# Design review: a minibinder against a bacterial CENP-V/GFA domain-containing protein

Target, a bacterial CENP-V/GFA domain-containing protein: MTAPYTGRCQCGQVRYEIRAEPLTVYACHCRECQRQSASAFGMSMPVPRAAVILLQGTPKQWSRTSDSGREVVCFFCGECGTRLFHNPTRNPQITNIKPGTLDDTRELRAVGNLWIRSAQPWIHCSEETLNYQGQPTPEEYSQLLDKFSLQMPVREE

Starting minibinder, 66 residues: GMTGAEILAEIERRGRAKGMSRAEIARFQHDFMAPVFLAVLRNDDSGADPNDLLRQIAREYLALLR

Computed backbone of the complex, before any changes:
């Protein structure tokens, strides 16, 4: 995968572009991520906030306070409801893209699984991924960043 | 001081001036932002200003593209 990347909501009214490489990609199995995604887990792709450009449309916002006390601003399409990305207010340099909304997901691969203690029992996390019982420490986040960086394809242009 | 957007744009400008490909510039921007992300996480409870952490690290990385 090589920047830029584009994505959209289901109905196509909200479109975005990402003009930098992601820092990492992971799945989170916590109960809130299961609810938020309406699925077995949510996925997150942190990217530099300054690199996220809205090309079309304006998503609606909803704010929540995480279990750690951090405020997160959640962005979604007001027409079709697709959750697109989240902005943690305590880290203004980062946006967490919901990578299932990318236009091209063929090379999308999570390098880690967070909160596997809450994972649905039928889910099997590969031994090839970094698998954490709960919320990663900063050093464990460093492992997620390093693993993604080593697996990032270098595309010749 | 410089914003995140201004720093990323300056990395691109200096990278192009040194003949770096688009992929090499994007990789450099990633390598800059990774320690910024971790510094903010490590200092979450300290009250450190995330923008100050960004600028401190940016000085090191921009110097590599003089």
């Amino acid at each position: 995968m090589t920047a830029p990347y584009t994505g959209r909501c289901q109905c196509g009214q909200v479109r975005y572009e990402i003009r930098a490489e992601p820092l990492t990609v992971y799945a989170c199995h916590c109960r809130e991520c299961q609810r938020q995604s309406a699925s077995a887990f949510g996925m997150s792709m942190p990217v530099p906030r300054a690199a996220v450009i809205l090309l079309q449309g304006t998503p609606k916002q909803w704010s929540r306070t995480s279990d750690s006390g951090r405020e997160v601003v959640c962005f979604f399409c007001g027409e079709c409801g697709t959750r697109l990305f989240h902005n943690p207010t305590r880290n203004p340099q980062i946006t967490n893209i919901k990578p299932g909304t990318l236009d091209d997901t063929r090379e999308l691969r999570a390098v880690g699984n967070l909160w596997i203690r809450s994972a649905q029992p039928w889910i099997h996390c590969s031994e090839e991924t970094l698998n954490y019982q709960g919320q990663p420490t900063p050093e464990e986040y460093s492992q997620l960043l390093d693993k993604f960086s080593l697996q990032m394809p270098v595309r010749e242009e | 001081g410089m914003t995140g957007a201004e720093i990323l744009a300056e990395i691109e400008r200096r990278g192009r001036a040194k003949g770096m490909s688009r992929a090499e510039i994007a990789r450099f921007q990633h390598d800059f932002m990774a320690p910024v992300f971790l510094a903010v996480l490590r200092n979450d409870d300290s009250g450190a200003d995330p923008n100050d952490l960004l600028r401190q690290i940016a000085r090191e990385y921009l110097a590599l593209l003089r």

The site combines a target helix carrying Pro138, Tyr141, Leu145 and Ser149 with the strand residue Pro48 and loops around Leu23, Arg90 and Met152. The binder lays its second helix across this surface, with nonpolar Phe37, Leu38 and Leu41 against the target helix. Binder Asp44 forms salt bridges with target Arg70 and Arg90, and the binder's third helix meets target Pro92 and Gln93.

All structures and binding outcomes here are computed predictions, not laboratory measurements. Each step makes one or more substitutions in the best design so far and is compared with it.

## Around target Pro138 and Gln93

Step 1 changes arginine 42 to leucine. In the binder's second helix, the arginine rests against target Pro138 and forms a salt bridge with Glu139. Predicted binding is much weaker, and the variant cannot be placed reliably on the target. Leucine cannot pair with a carboxylate, so the lost charge is a plausible cause.

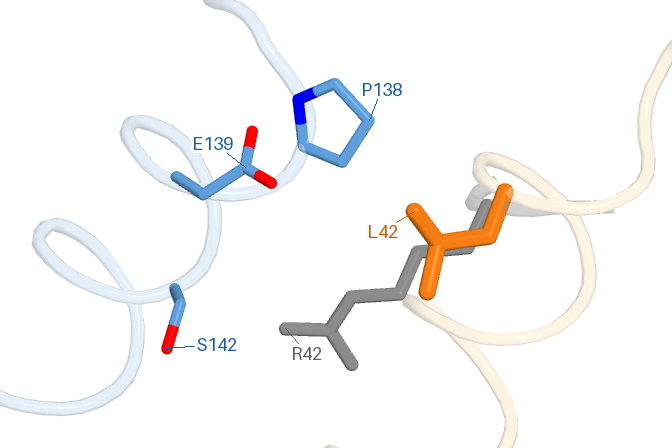
Arginine 42 (gray) to leucine (orange), with target Pro138, Glu139 and Ser142 in blue. Dashes in these pictures mark polar contacts in a single prediction; the text follows the consensus of the predictions, so the two can differ.

Step 2 combines alanine 23 to serine, leucine 41 to aspartate and leucine 54 to asparagine. The alanine grazes target Arg155, leucine 41 lies against target Pro138 and Tyr141, and leucine 54, in the third helix, touches target Gln93. The result is a far poorer predicted binder with an uncertain position. A short, charged aspartate probably suits those two rings badly, though its effect is not isolated.

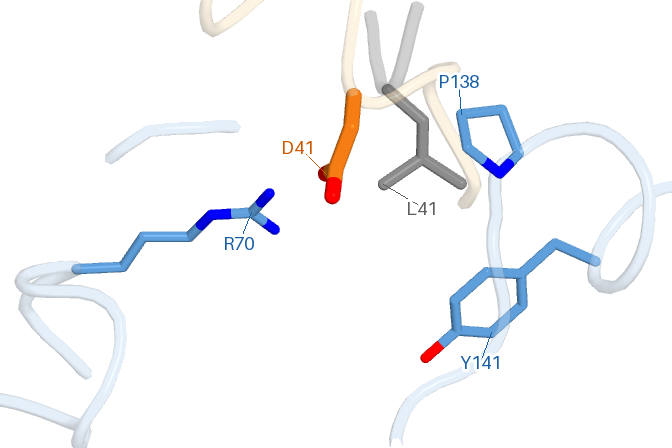
Leucine 41 to aspartate, overlaid on the earlier pose, with target Arg70, Pro138 and Tyr141.

Step 3 changes asparagine 43 to histidine and asparagine 51 to aspartate. The first has no lasting target contact, while the second hydrogen-bonds from the third helix to target Gln93. The pair is expected to help, and both substitutions are carried forward. The aspartate keeps the hydrogen bond and the histidine finds no steady partner, so the contacts do not explain the gain. A carboxylate may be the better acceptor, but either substitution could be responsible.

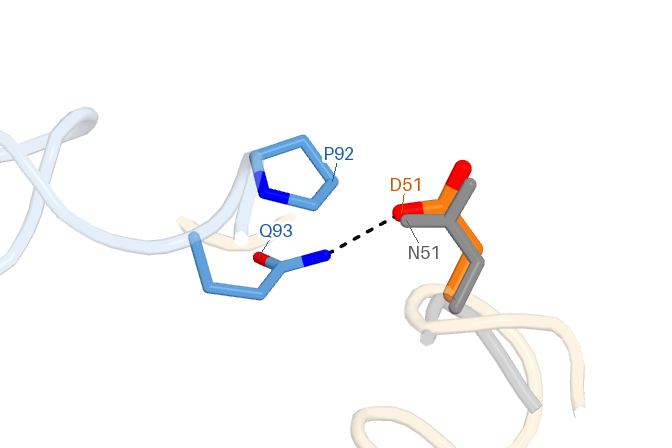
Asparagine 51 to aspartate beside target Pro92 and Gln93.

Step 4 takes the new aspartate 51 to leucine, replacing the side chain that bonds to target Gln93. This is computed to be unfavorable, and aspartate stays. Leucine only brushes the glutamine and cannot hydrogen-bond through its side chain, which suggests that the polar contact shared by asparagine and aspartate is useful.

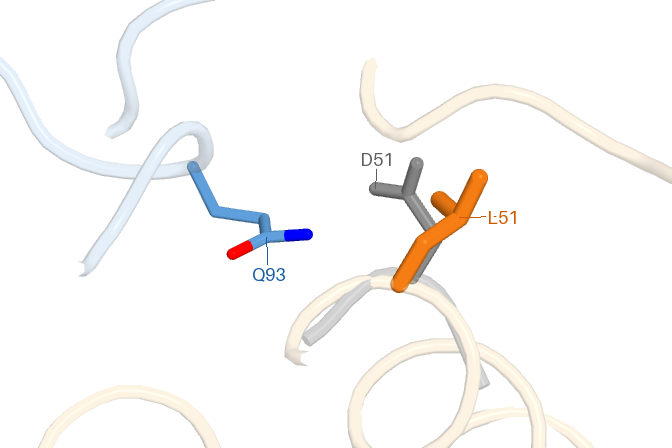
Aspartate 51 to leucine beside target Gln93.

## The two ends of the target helix and the nearby loops

Step 5 changes arginine 27 to tyrosine. From the second helix, the arginine hydrogen-bonds to both the side chain and backbone of target Ser149 and lies along Met152. The substitution is predicted to be strongly deleterious, leaving no dependable binding arrangement. A rigid ring with one hydroxyl probably cannot reproduce arginine's flexible reach and multiple donors.

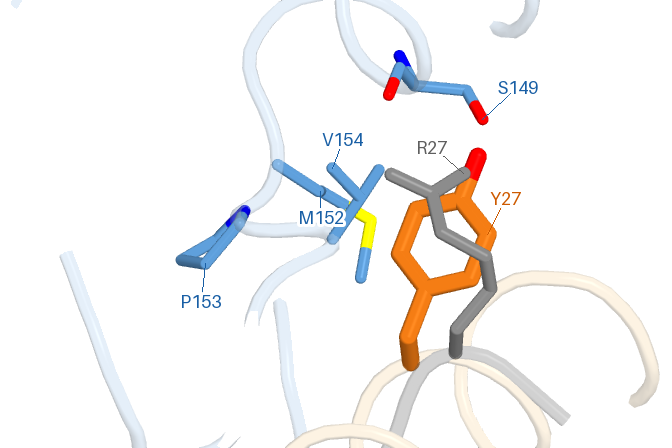
Arginine 27 to tyrosine, overlaid on the earlier pose, with target Ser149 and Met152 through Val154.

Step 6 pairs arginine 27 to glutamine with valine 40 to lysine. The arginine holds target Ser149 and Met152, and the valine, farther along the same helix, touches target Asn91. Together they are expected to hurt greatly, and no trustworthy complex emerges. Glutamine may be too short to reach the serine, and lysine may be repelled by nearby target Arg90, but the two effects cannot be separated.

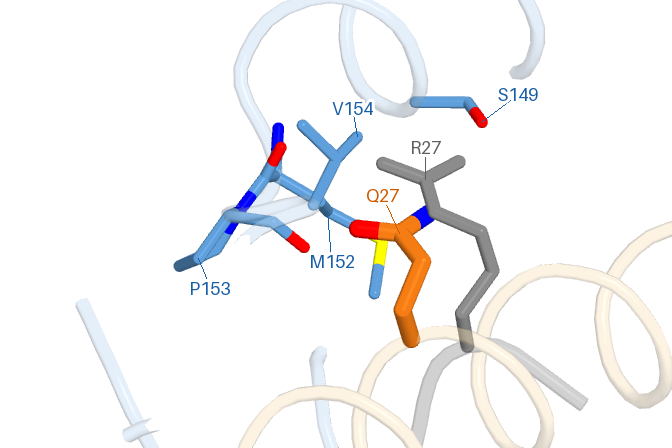
Arginine 27 to glutamine, overlaid on the earlier pose, near target Ser149 and Met152.

Step 7 changes leucine 41 to glutamate and leucine 54 to serine. The former covers target Pro138 and Tyr141, and the latter meets target Gln93. Predicted binding is far weaker. Glutamate still touches both rings, and serine gains a hydrogen bond to the glutamine. Among other shifts, however, binder Arg27 loses its bonds to target Ser149, binder Leu8 leaves target Pro48, and binder Arg22 approaches the like charge of target Arg19. A carboxylate against a nonpolar patch may be costly enough to unsettle the interface, although the serine could contribute.

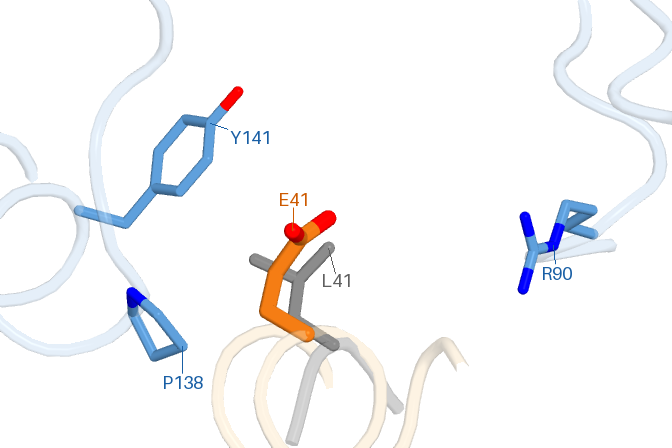
Leucine 41 to glutamate among target Arg90, Pro138 and Tyr141.

## Target Pro48 and the face of the helix

Step 8 brings together leucine 8 to valine, arginine 22 to histidine and valine 40 to serine. The leucine reaches from the first helix to target Pro48, the arginine has no consistent partner, and valine 40 sits against target Asn91. The combination is computed to be highly unfavorable, and its placement is unreliable. Smaller side chains at positions 8 and 40 may give up useful packing, but no single cause is established.

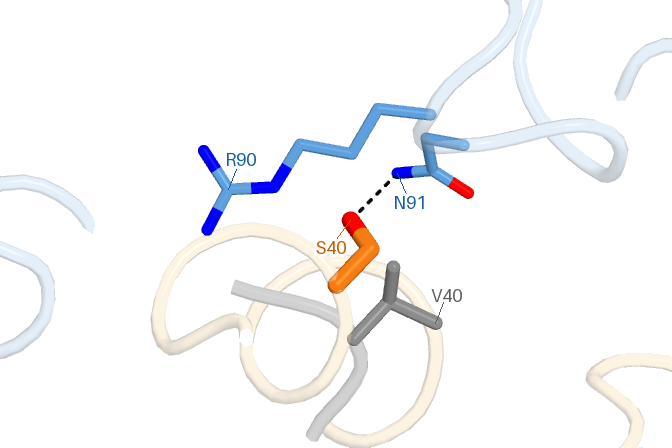
Valine 40 to serine near target Arg90 and Asn91.

Step 9 changes methionine 33 to histidine, midway along the second helix, where the methionine contacts target Pro48. The substitution is predicted to be about neutral and is not kept. Histidine preserves that contact, while binder Leu8 shifts from target Pro48 to Ala50 and binder Val36 leaves target Gln93. The imidazole apparently covers the proline about as well as methionine does.

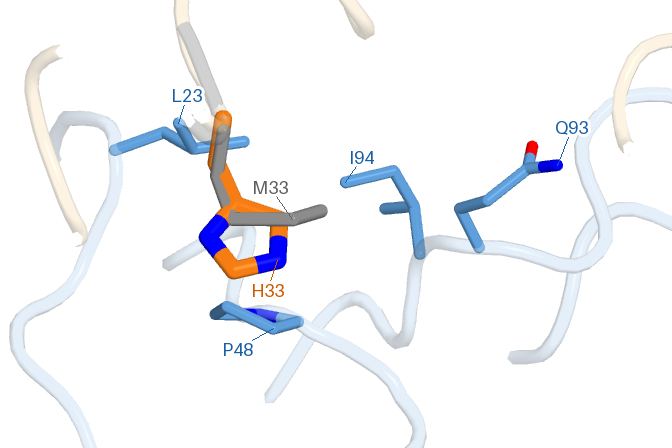
Methionine 33 to histidine with target Leu23, Pro48, Gln93 and Ile94.

Step 10 takes leucine 38 to phenylalanine. The leucine fits against Tyr141, Ser142 and Leu145 of the target helix. This variant is a much poorer predicted binder, without a well-defined bound position. Both side chains are nonpolar, so the ring's size or shape is the likely problem.

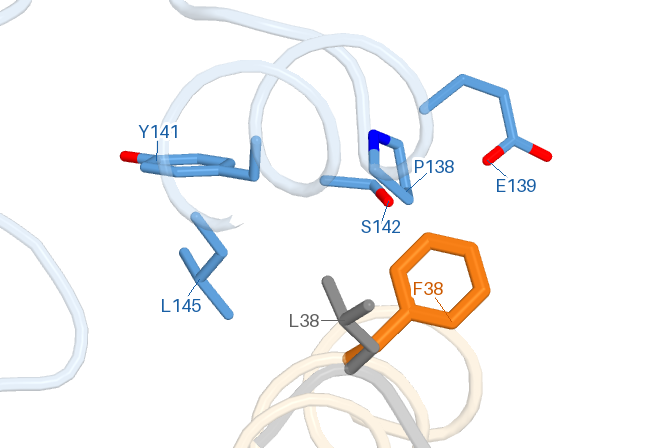
Leucine 38 to phenylalanine near target Pro138, Tyr141, Ser142 and Leu145.

Step 11 combines valine 36 to serine, leucine 41 to lysine and leucine 54 to histidine. Binder Val36 and Leu54 both touch target Gln93, while binder Leu41 covers target Pro138 and Tyr141. The set is expected to hurt severely, and its contacts cannot be assigned with confidence. Charge of either sign at position 41 has now accompanied a large loss, consistent with a nonpolar preference. Each of those variants also alters position 54, however, so either leucine could be the important one.

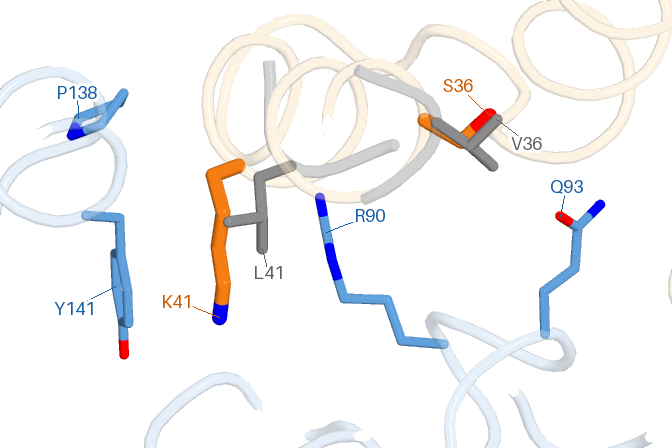
Leucine 41 to lysine and valine 36 to serine, with target Arg90, Gln93, Pro138 and Tyr141.

## The target's tail, the Leu23 loop and the periphery

Step 12 changes alanine 23 to valine and arginine 42 to glycine. The alanine skims target Pro153 and Arg155, and the arginine contacts target Pro138 and pairs with Glu139. Predicted binding is much weaker, with no convincing docked arrangement. As in step 1, removing the arginine may be the cause, although valine and especially glycine are also poorer helix formers than the residues they replace.

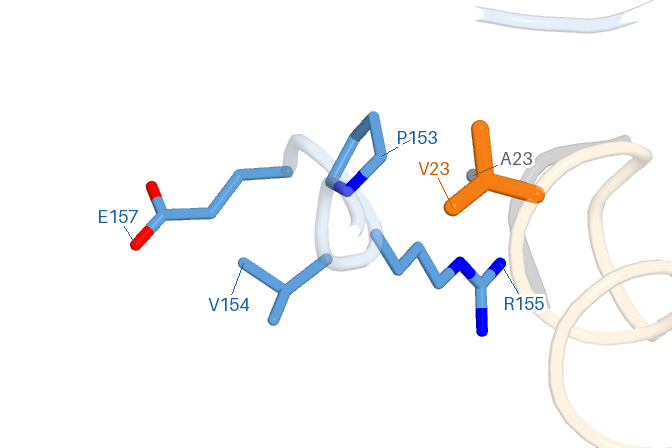
Alanine 23 to valine near target Pro153, Val154, Arg155 and Glu157.

Step 13 takes histidine 30 to arginine. This second-helix histidine sits among target Leu23, Ser149 and Met152, hydrogen-bonding to the leucine's backbone. The substitution is predicted to be beneficial and joins the best design so far. Arginine lies against target Glu21 and Leu23 and bonds to the backbones of Pro22, Leu23 and Leu145. Its length and multiple donors probably let it bridge the target's loop and helix. Binder Ala26 also gains a backbone hydrogen bond with target Glu21, while binder Arg27 loses its bond to the backbone of target Ser149.

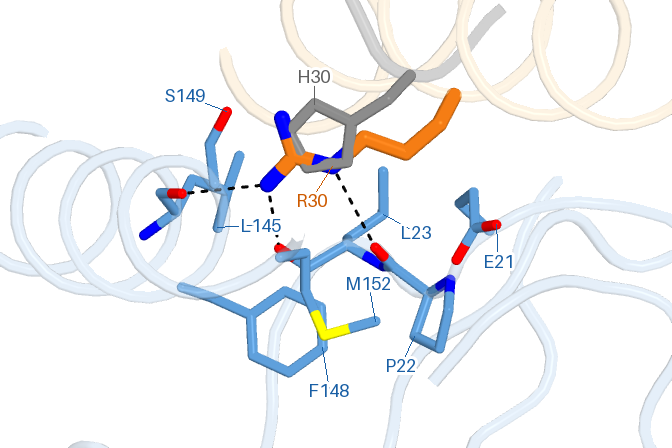
Histidine 30 to arginine among target Glu21, Pro22, Leu23, Leu145 and Ser149.

Step 14 changes arginine 66 to serine at the binder's C-terminus, which has no persistent contact with the target. Predicted binding is essentially unchanged, so arginine remains. Serine finds no partner either, as might be expected this far from the site.

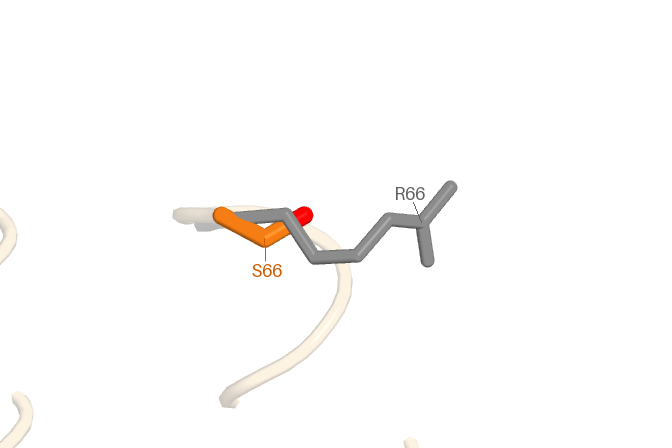
Arginine 66 to serine, with no target residue close enough to show.

Step 15 combines alanine 23 to tyrosine, proline 35 to serine and leucine 64 to glutamine. The alanine now touches target Glu157, while the proline in the second helix and the leucine in the third make no regular target contact. The trio is computed to be favorable and is carried forward. Tyrosine spreads over target Thr2, Pro153 and Glu156, and the other two positions remain unengaged. Binder Arg27 regains its backbone bond to target Ser149 and binder Ala34 meets target Leu145, although binder Ala26 loses its bond to target Glu21. The ring's added surface may help, as may removing a proline from mid-helix, but neither is tested alone.

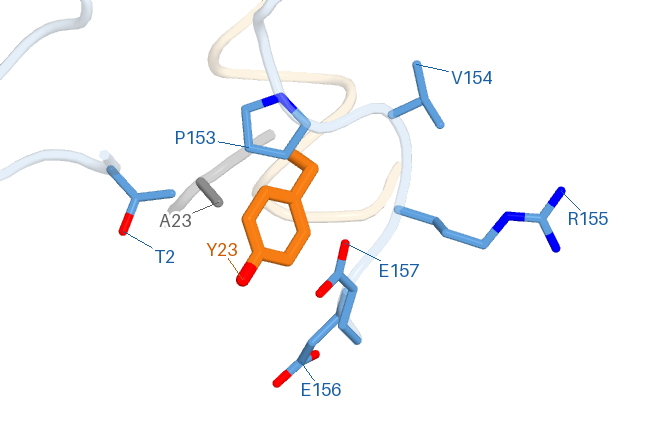
Alanine 23 to tyrosine with target Thr2 and Pro153 through Glu157.

Step 16 changes methionine 33 to tryptophan, where the methionine now touches both target Pro48 and Gln93. The variant is a poorer predicted binder and is set aside. Tryptophan keeps both contacts, but binder Arg27 loses a bond to the backbone of target Met152, and binder Ala34 and Val40 part from target Leu145 and Arg90, respectively. Since the smaller histidine ring is tolerated, the bulky indole may be propping the surfaces apart.

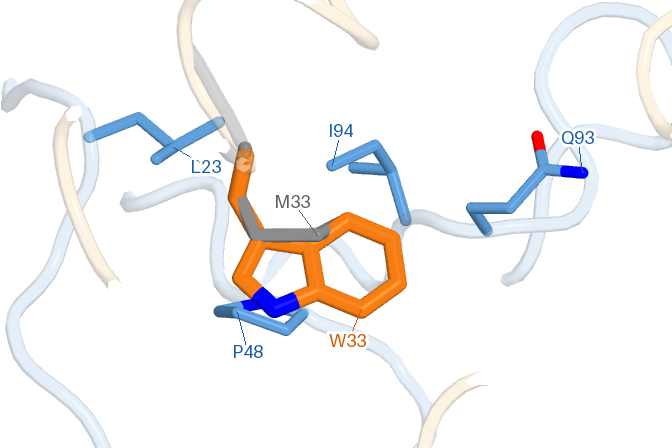
Methionine 33 to tryptophan with target Leu23, Pro48, Gln93 and Ile94.

## The whole interface

The best design overall comes from step 15 and is a far better predicted binder than the start. It carries alanine 23 to tyrosine, histidine 30 to arginine, proline 35 to serine, asparagine 43 to histidine, asparagine 51 to aspartate and leucine 64 to glutamine, and its interface is modelled with confidence.

Final sequence: GMTGAEILAEIERRGRAKGMSRYEIARFQRDFMASVFLAVLRHDDSGADPDDLLRQIAREYLAQLR

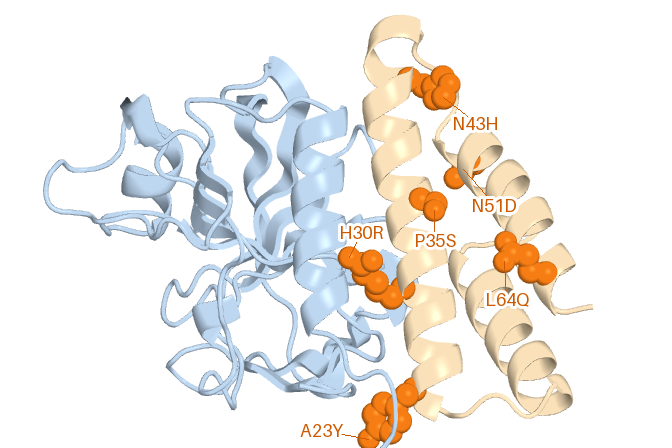
The final complex, with the target pale blue, the binder pale orange and side chains that differ from the start as orange spheres.

The predictions favor a binder helix with a nonpolar center and long polar side chains on either side. At the center, binder Phe37, Leu38 and Leu41 cover the target helix. On one side, arginines at positions 27 and 30 supply hydrogen bonds, largely to the target's backbone. On the other, binder Arg42 appears worth keeping, although it ends up touching target Pro138 without its original salt bridge, and binder Asp44 pairs with target Arg70 and Arg90. The case for positions 37 and 44 rests on contacts alone, since neither is varied.

Around this core, the predictions favor a hydrogen-bonding residue such as aspartate at position 51 and a medium-sized side chain at 33. Tyrosine at 23, serine in place of proline at 35, valine at 40 and leucines at 41 and 54 have support only from combined substitutions. The choices to avoid, by these predictions, are bulky rings such as tryptophan at 33 or phenylalanine at 38, loss of the arginines at 27 or 42, and a charge at 41 together with a polar residue at 54.